Researcher: The target is a ribbon-helix-helix domain-containing protein from Marivibrio halodurans.

Target sequence: MKLEPAFWDALEAAAMREGRSINEICSMIDDRAAGYGLTAAIRVFVLAYGWCRRLDDAIATVPVGSLPTADGARD

Starting binder: SFSLKEQKYMGRELIKDLAEQAGLKDDKELIKKLEKVIERMIKKLAENREKVVEIFIKAIKELLELIRERAKERKAQ

The two are predicted to dock like this:
């Protein structure tokens, strides 16, 4: 999984503020993001959390479903 | 918690990630449209802190729809 330092730092800060581990936060995100990859879902979460500062609200912004590709299949 | 510059940076990285997954990372016109969606989202968030979740969900859906439509166009060619 590839995340830039700024995203990692923000994810760590959110976990700290919520009193949870990073693994817990990522599990909550992954439960919503089954179709398009954990990394993109974490990016959405981090950006939303910076605005709302509420765990449940930021999780709710993570879209459900898959991302179609130009070649018609994702592998 | 983070500056406008950081928000734009994070928005660009999200766009690159999504476009790459869709096989559209080299589509400059799509990338510009997605960047405008993020910019509009940031402006709306700065103007209305009471509807953060609603504003964010709408923007993310718009990103995904633009990507979906462009992917369909490429498949139809």
């Amino acid at each position: 999984m590839k995340l830039e330092p700024a995203f990692w730092d923000a994810l760590e800060a959110a976990a700290m503020r919520e009193g949870r581990s990073i693994n817990e936060i990522c599990s909550m995100i992954d439960d919503r993001a089954a179709g398009y990859g954990l990394t993109a879902a974490i990016r959405v979460f981090v950006l939303a959390y910076g605005w709302c500062r509420r765990l449940d609200d930021a999780i709710a912004t993570v879209p459900v479903g898959s991302l179609p590709t130009a070649d018609g299949a994702r592998d | 918690s983070f500056s406008l510059k950081e928000q734009k940076y994070m928005g660009r990285e999200l766009i690159k990630d999504l476009a790459e997954q869709a096989g559209l990372k080299d589509d400059k016109e799509l990338i510009k449209k997605l960047e405008k969606v993020i910019e509009r989202m940031i402006k709306k968030l700065a103007e209305n802190r009471e509807k953060v979740v609603e504003i964010f969900i709408k923007a993310i859906k718009e990103l995904l729809e633009l990507i979906r439509e462009r992917a369909k166009e490429r498949k139809a060619q």

Modeller: All structures, and all verdicts on whether a change strengthens, weakens or preserves binding, are computed rather than measured.

Researcher: Is binding worse or better with M10F/F56L/K75S in the binder?

Modeller: Neither; predicted binding is about unchanged. In the first helix, F10 keeps methionine's contacts with target A6, F7 and V46 but loses L47. In the third, L56 trades target L47 for W51, and S75 hydrogen-bonds to the target's A70 backbone. Gains and losses may cancel, and the starting design remains the running best.

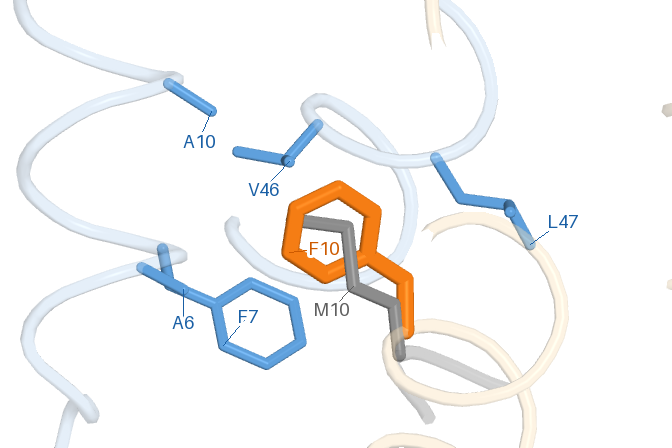
M10F beside target A6, F7, V46 and L47, with the old side chain gray, the new one orange and target residues blue. Dashes in these pictures mark polar contacts in a single prediction; some don't hold up in repeat predictions, and the text doesn't count them.

Researcher: Does I57V damage the interface?

Modeller: No, binding likely holds. This third-helix residue still rests against target T61, so isoleucine's extra carbon seems dispensable. The change is not kept.

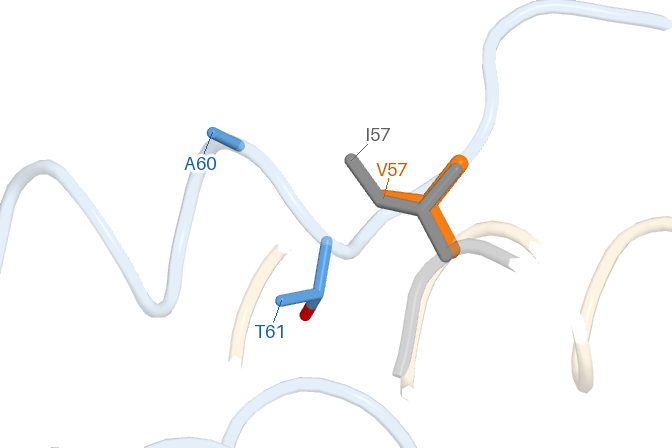
I57V beside target A60 and T61.

Researcher: Rate Q21L/I42E/I60T for binding.

Modeller: Very harmful, most likely, with no reliable placement on the target. Binder Q21 had hydrogen-bonded to the target's Y36 backbone, which leucine's side chain cannot do. I60 had nestled against target V44 and P63, nonpolar company that probably suits threonine less, while I42 only grazed target W51. The blame cannot be divided.

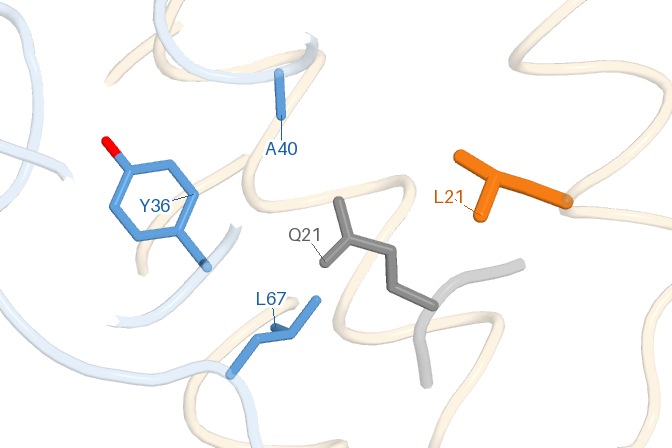
Q21L laid onto the earlier pose, near target Y36, A40 and L67.

Researcher: Would you expect S1D/Q7L/G11L to destabilise the complex?

Modeller: Yes, it is likely destabilised. Binder D1 gains a salt bridge to target R53, and both leucines reach target L47. But Q7's hydrogen bond to target W51 disappears, and binder M10 loses target A6 and V46. The added bulk may shift the first helix.

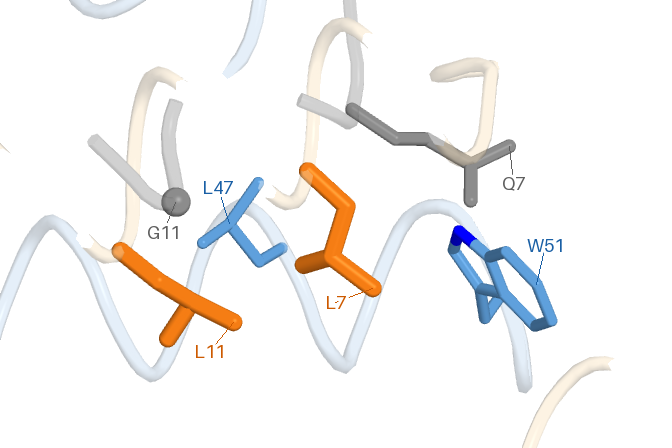
Q7L and G11L beside target L47 and W51.

Researcher: Is binding worse or better with L18M/A22L/A46E?

Modeller: Neither, by prediction. Binder position 18 loses target L67, position 22 loses its backbone hydrogen bond to target A70, and E46 settles against target W51. Those contacts with the target's tail appear expendable here, but the running best stays.

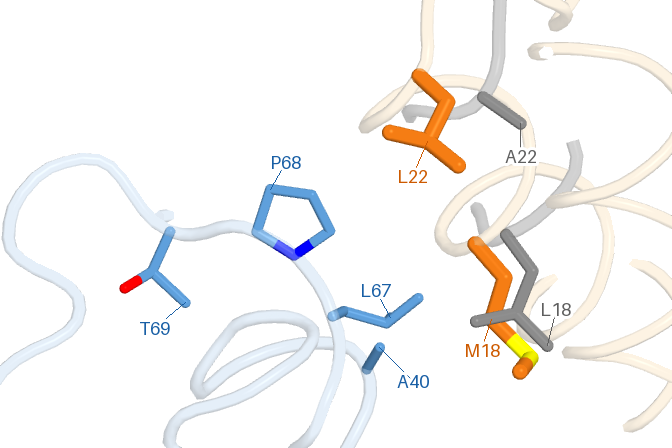
A22L and L18M near target A40, L67, P68 and T69.

Researcher: Does D17S/L18G/K75T harm the interface?

Modeller: Yes, binding likely suffers badly, and no trustworthy bound structure emerges. Binder D17 had a salt bridge to target R43 and a hydrogen bond to the target's A40 backbone. Serine lacks the charge, while glycine removes L18's contact with target L67 and may loosen the helix. Either could matter; K75 hardly met the target.

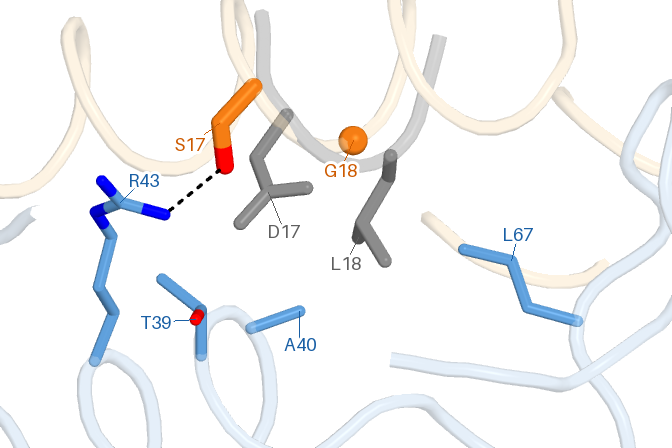
D17S and L18G near target T39, A40, R43 and L67.

Researcher: How would you rate F56I/I57K/K75A?

Modeller: Neutral, most likely. Binder I56 keeps target A48 and T61 and swaps L47 for W51, as leucine did, suggesting an aromatic ring is optional. K57 still touches target T61, and A75 makes no lasting contact. None is adopted.

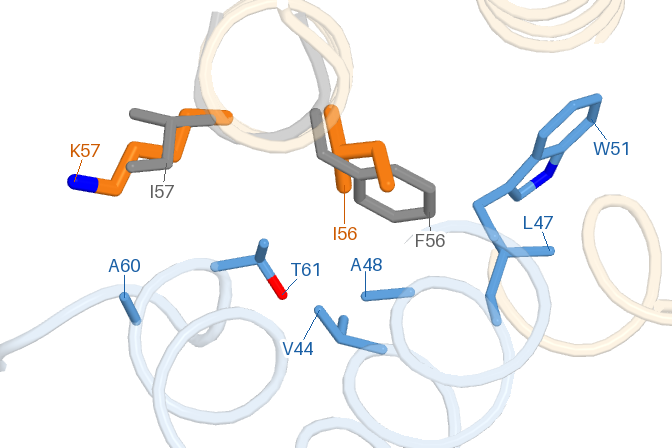
F56I and I57K near target L47, A48, W51 and T61.

Researcher: Would M10Y/E13S/L45V destabilise the complex?

Modeller: No, it is likely stabilised, and this becomes the running best. Binder E13 had sat near target E4, negative against negative, whereas S13 hydrogen-bonds to it. Y10 retains target F7, V46 and L47, V45 still meets target W51, and binder D17 gains a hydrogen bond to target T39. Relieving the repulsion is a plausible cause, though no trial isolates it.

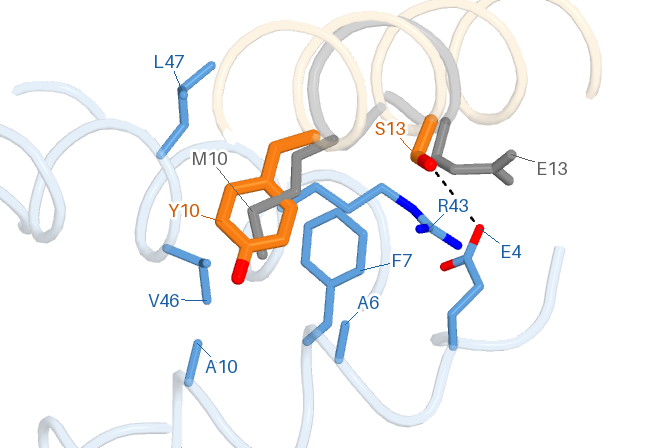
M10Y and E13S near target E4, F7, V46 and L47.

Researcher: Is binding worse or better with D17E/K32E/I42L?

Modeller: Worse, in the prediction. Binder E17 preserves aspartate's hydrogen bonds and salt bridge but loses target M1, and S13's bond to target E4 goes too. In the second helix, L42 pulls back from target W51, while position 32 stays clear of the target. Glutamate's extra length may disturb the fit, but it did not change alone.

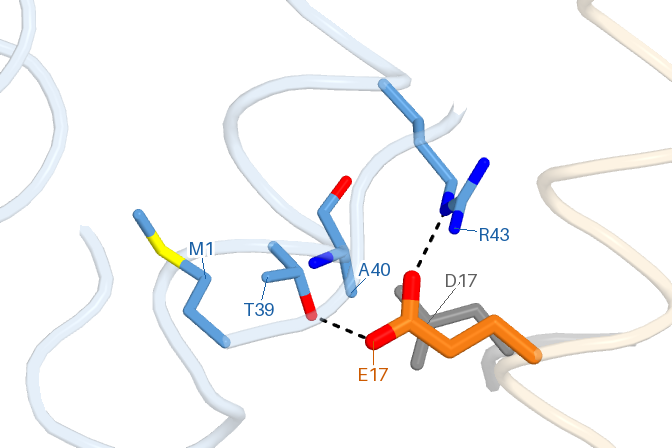
D17E beside target M1, T39, A40 and R43.

Researcher: Does Q7Y damage the interface?

Modeller: Yes, binding likely suffers. Tyrosine reaches target L47 and hydrogen-bonds to the backbone of target G50 and W51, yet binder F2 loses both L47 and W51. The larger side chain may displace its neighbour from a useful position.

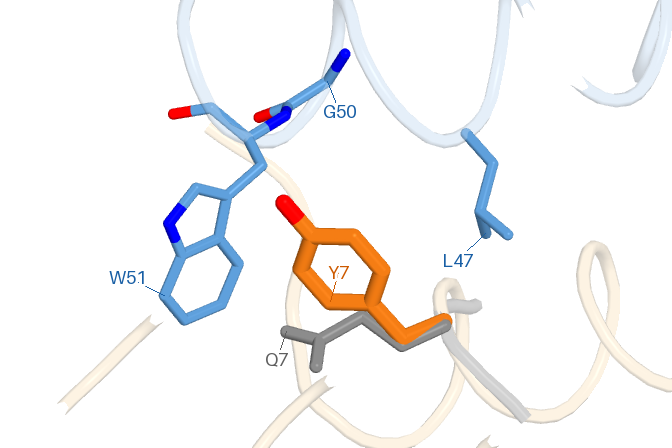
Q7Y beside target L47, G50 and W51.

Researcher: Rate L14S.

Modeller: Very harmful, most likely; the binder no longer docks convincingly. From the middle of the first helix, L14 had lain against target A40, R43 and V44. Small, polar serine cannot cover that surface, and since this is the only change, L14 looks like a hydrophobic anchor.

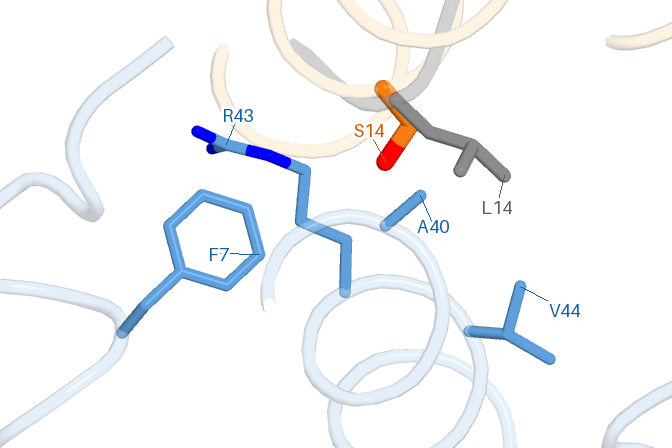
L14S laid onto the earlier pose, near target F7, A40, R43 and V44.

Researcher: Would you expect K16V/E20Q/L24A to destabilise the complex?

Modeller: Yes, severely, with no dependable arrangement predicted. Binder K16 and E20 had touched target M1, and L24, in a loop, had touched target A70. Those peripheral contacts hardly explain so large a loss. Valine's weaker preference for helices might contribute.

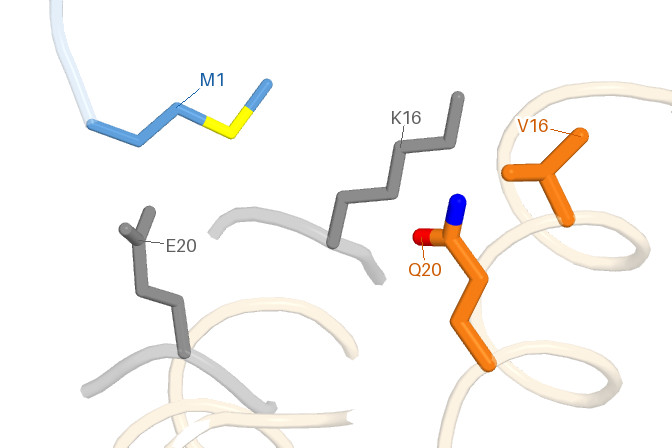
E20Q and K16V laid onto the earlier pose, near target M1.

Researcher: Is binding worse or better with Q21R?

Modeller: Better, as modelled, making it the running best. Glutamine's hydrogen bond to the target's Y36 backbone and its contact with target L67 give way to arginine lying against Y36. Binder L18 and L64 also reach Y36, and K61 reaches target P63. The longer side chain may help the target close around this end of the helix.

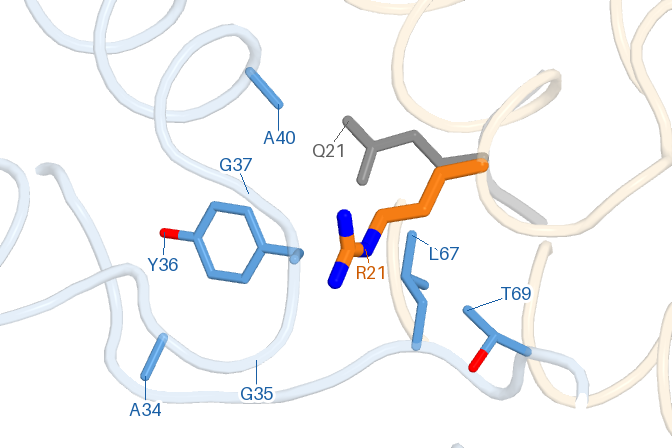
Q21R near target Y36, A40, L67 and T69.

Researcher: Does E20R hurt the interface?

Modeller: Yes, binding likely suffers. Arginine still touches target M1 but loses glutamate's hydrogen bond to its backbone, and binder L18 and R21 lose target Y36. A positive charge may sit poorly between the target's amino terminus and binder R21.

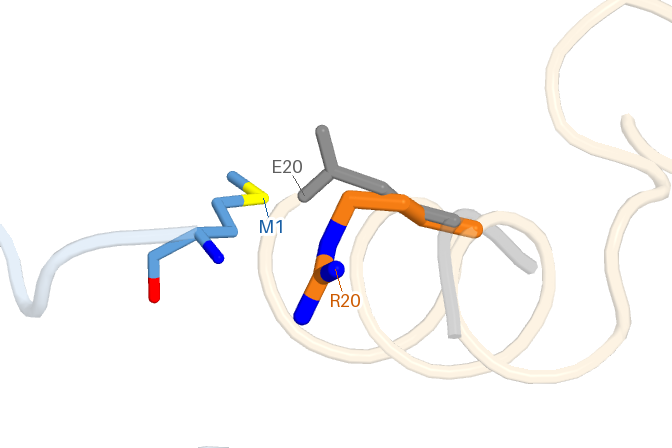
E20R beside target M1.

Researcher: How do you rate V45L/V53K/F56I?

Modeller: Beneficial, most likely, and all three are carried forward. Binder K53 turns valine's simple contact with target D57 into a salt bridge. L45 restores the original residue against target W51, I56 keeps target A48, W51 and T61, and R21 now hydrogen-bonds to target T39. F56I appeared in a neutral trial, so the charge pair is an appealing explanation, though unproven.

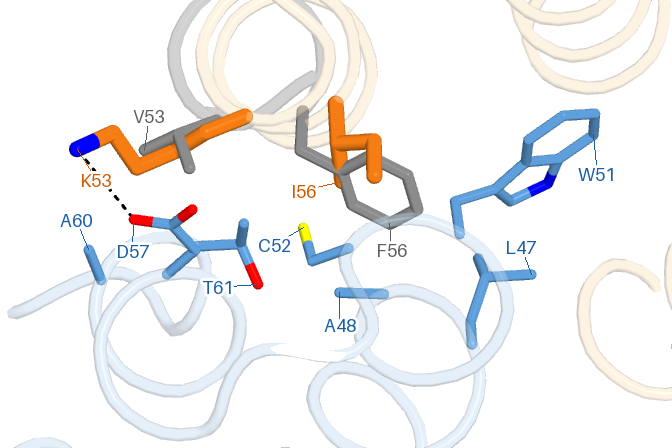
F56I and V53K near target A48, W51, D57 and T61.

Researcher: Would F2L destabilise the complex?

Modeller: Yes, that is the prediction. In the binder's opening loop, F2 touches target G50 and W51, while leucine reaches only G50. Binder A22 and I67 also lose target P68. The ring probably covers the tryptophan in a way leucine cannot.

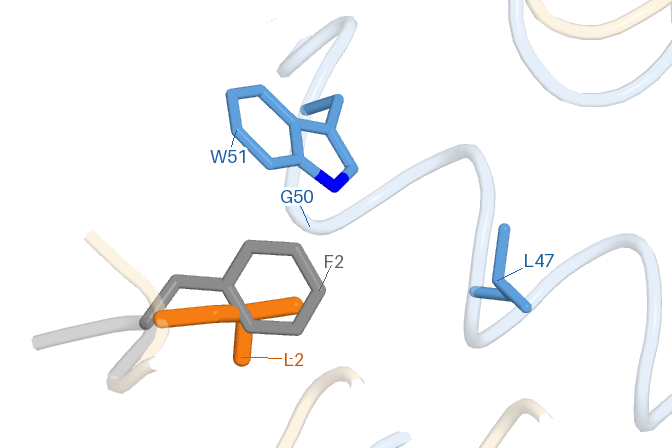
F2L beside target L47, G50 and W51.

Researcher: Is binding worse or better with F2L/A19T/V52P?

Modeller: Predicted to be worse. Binder L2 again misses target W51, T19 makes no lasting contact, and P52 keeps valine's contacts with target W51 and C52. F2L alone could account for the decline, so the proline cannot be judged.

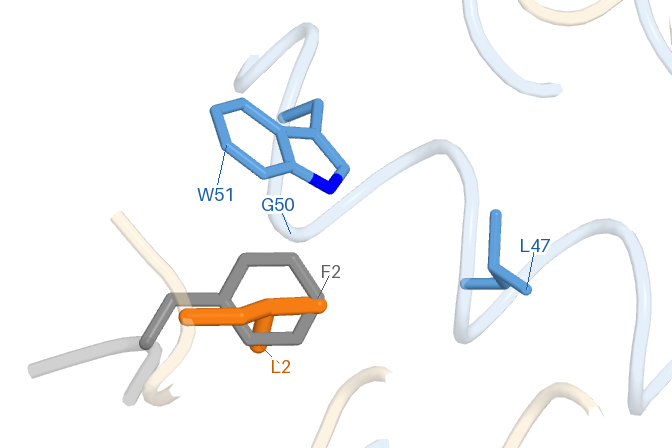
F2L near target L47, G50 and W51.

Researcher: Which design is best overall?

Modeller: The one carrying M10Y/E13S/Q21R/V53K/F56I, with a confidently modelled interface and far better predicted binding than the start.

Final binder: SFSLKEQKYYGRSLIKDLAERAGLKDDKELIKKLEKVIERMIKKLAENREKVKEIIIKAIKELLELIRERAKERKAQ

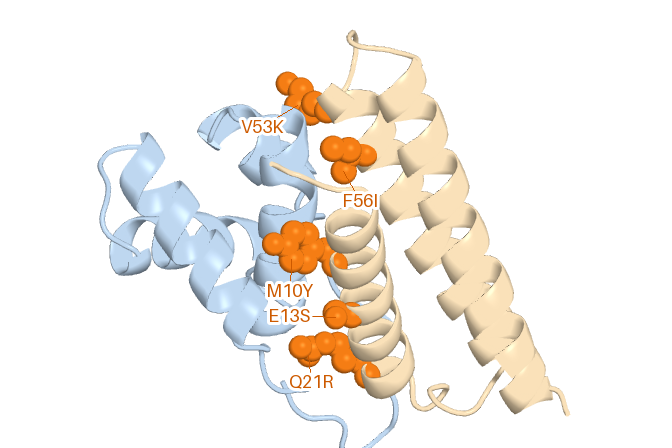
The final complex, with the target pale blue, the binder pale orange and side chains that differ from the start as orange spheres.

Researcher: What does this target want from a binder?

Modeller: The predictions favor hydrophobic cover for the target helix running from A40 to W51. Binder L14 has the clearest support, followed by the aromatic F2 against target W51. Binder Y10, L45, V52, I56 and I60 complete that surface, and position 56 accepts several nonpolar shapes.

Around it, they favor matched polar residues: binder S13 by target E4, D17 by target R43 and T39, and K53 by target D57, though each was tested only alongside other changes. Binder R21 helps on its own, and in the final model it bonds to target T39 and forms a salt bridge with target D75.

They argue against serine at binder position 14, leucine at 2, arginine at 20 and probably an acid facing target E4. At position 7 they favor glutamine over tyrosine or, less certainly, leucine, since extra contacts there came at the expense of neighbouring ones.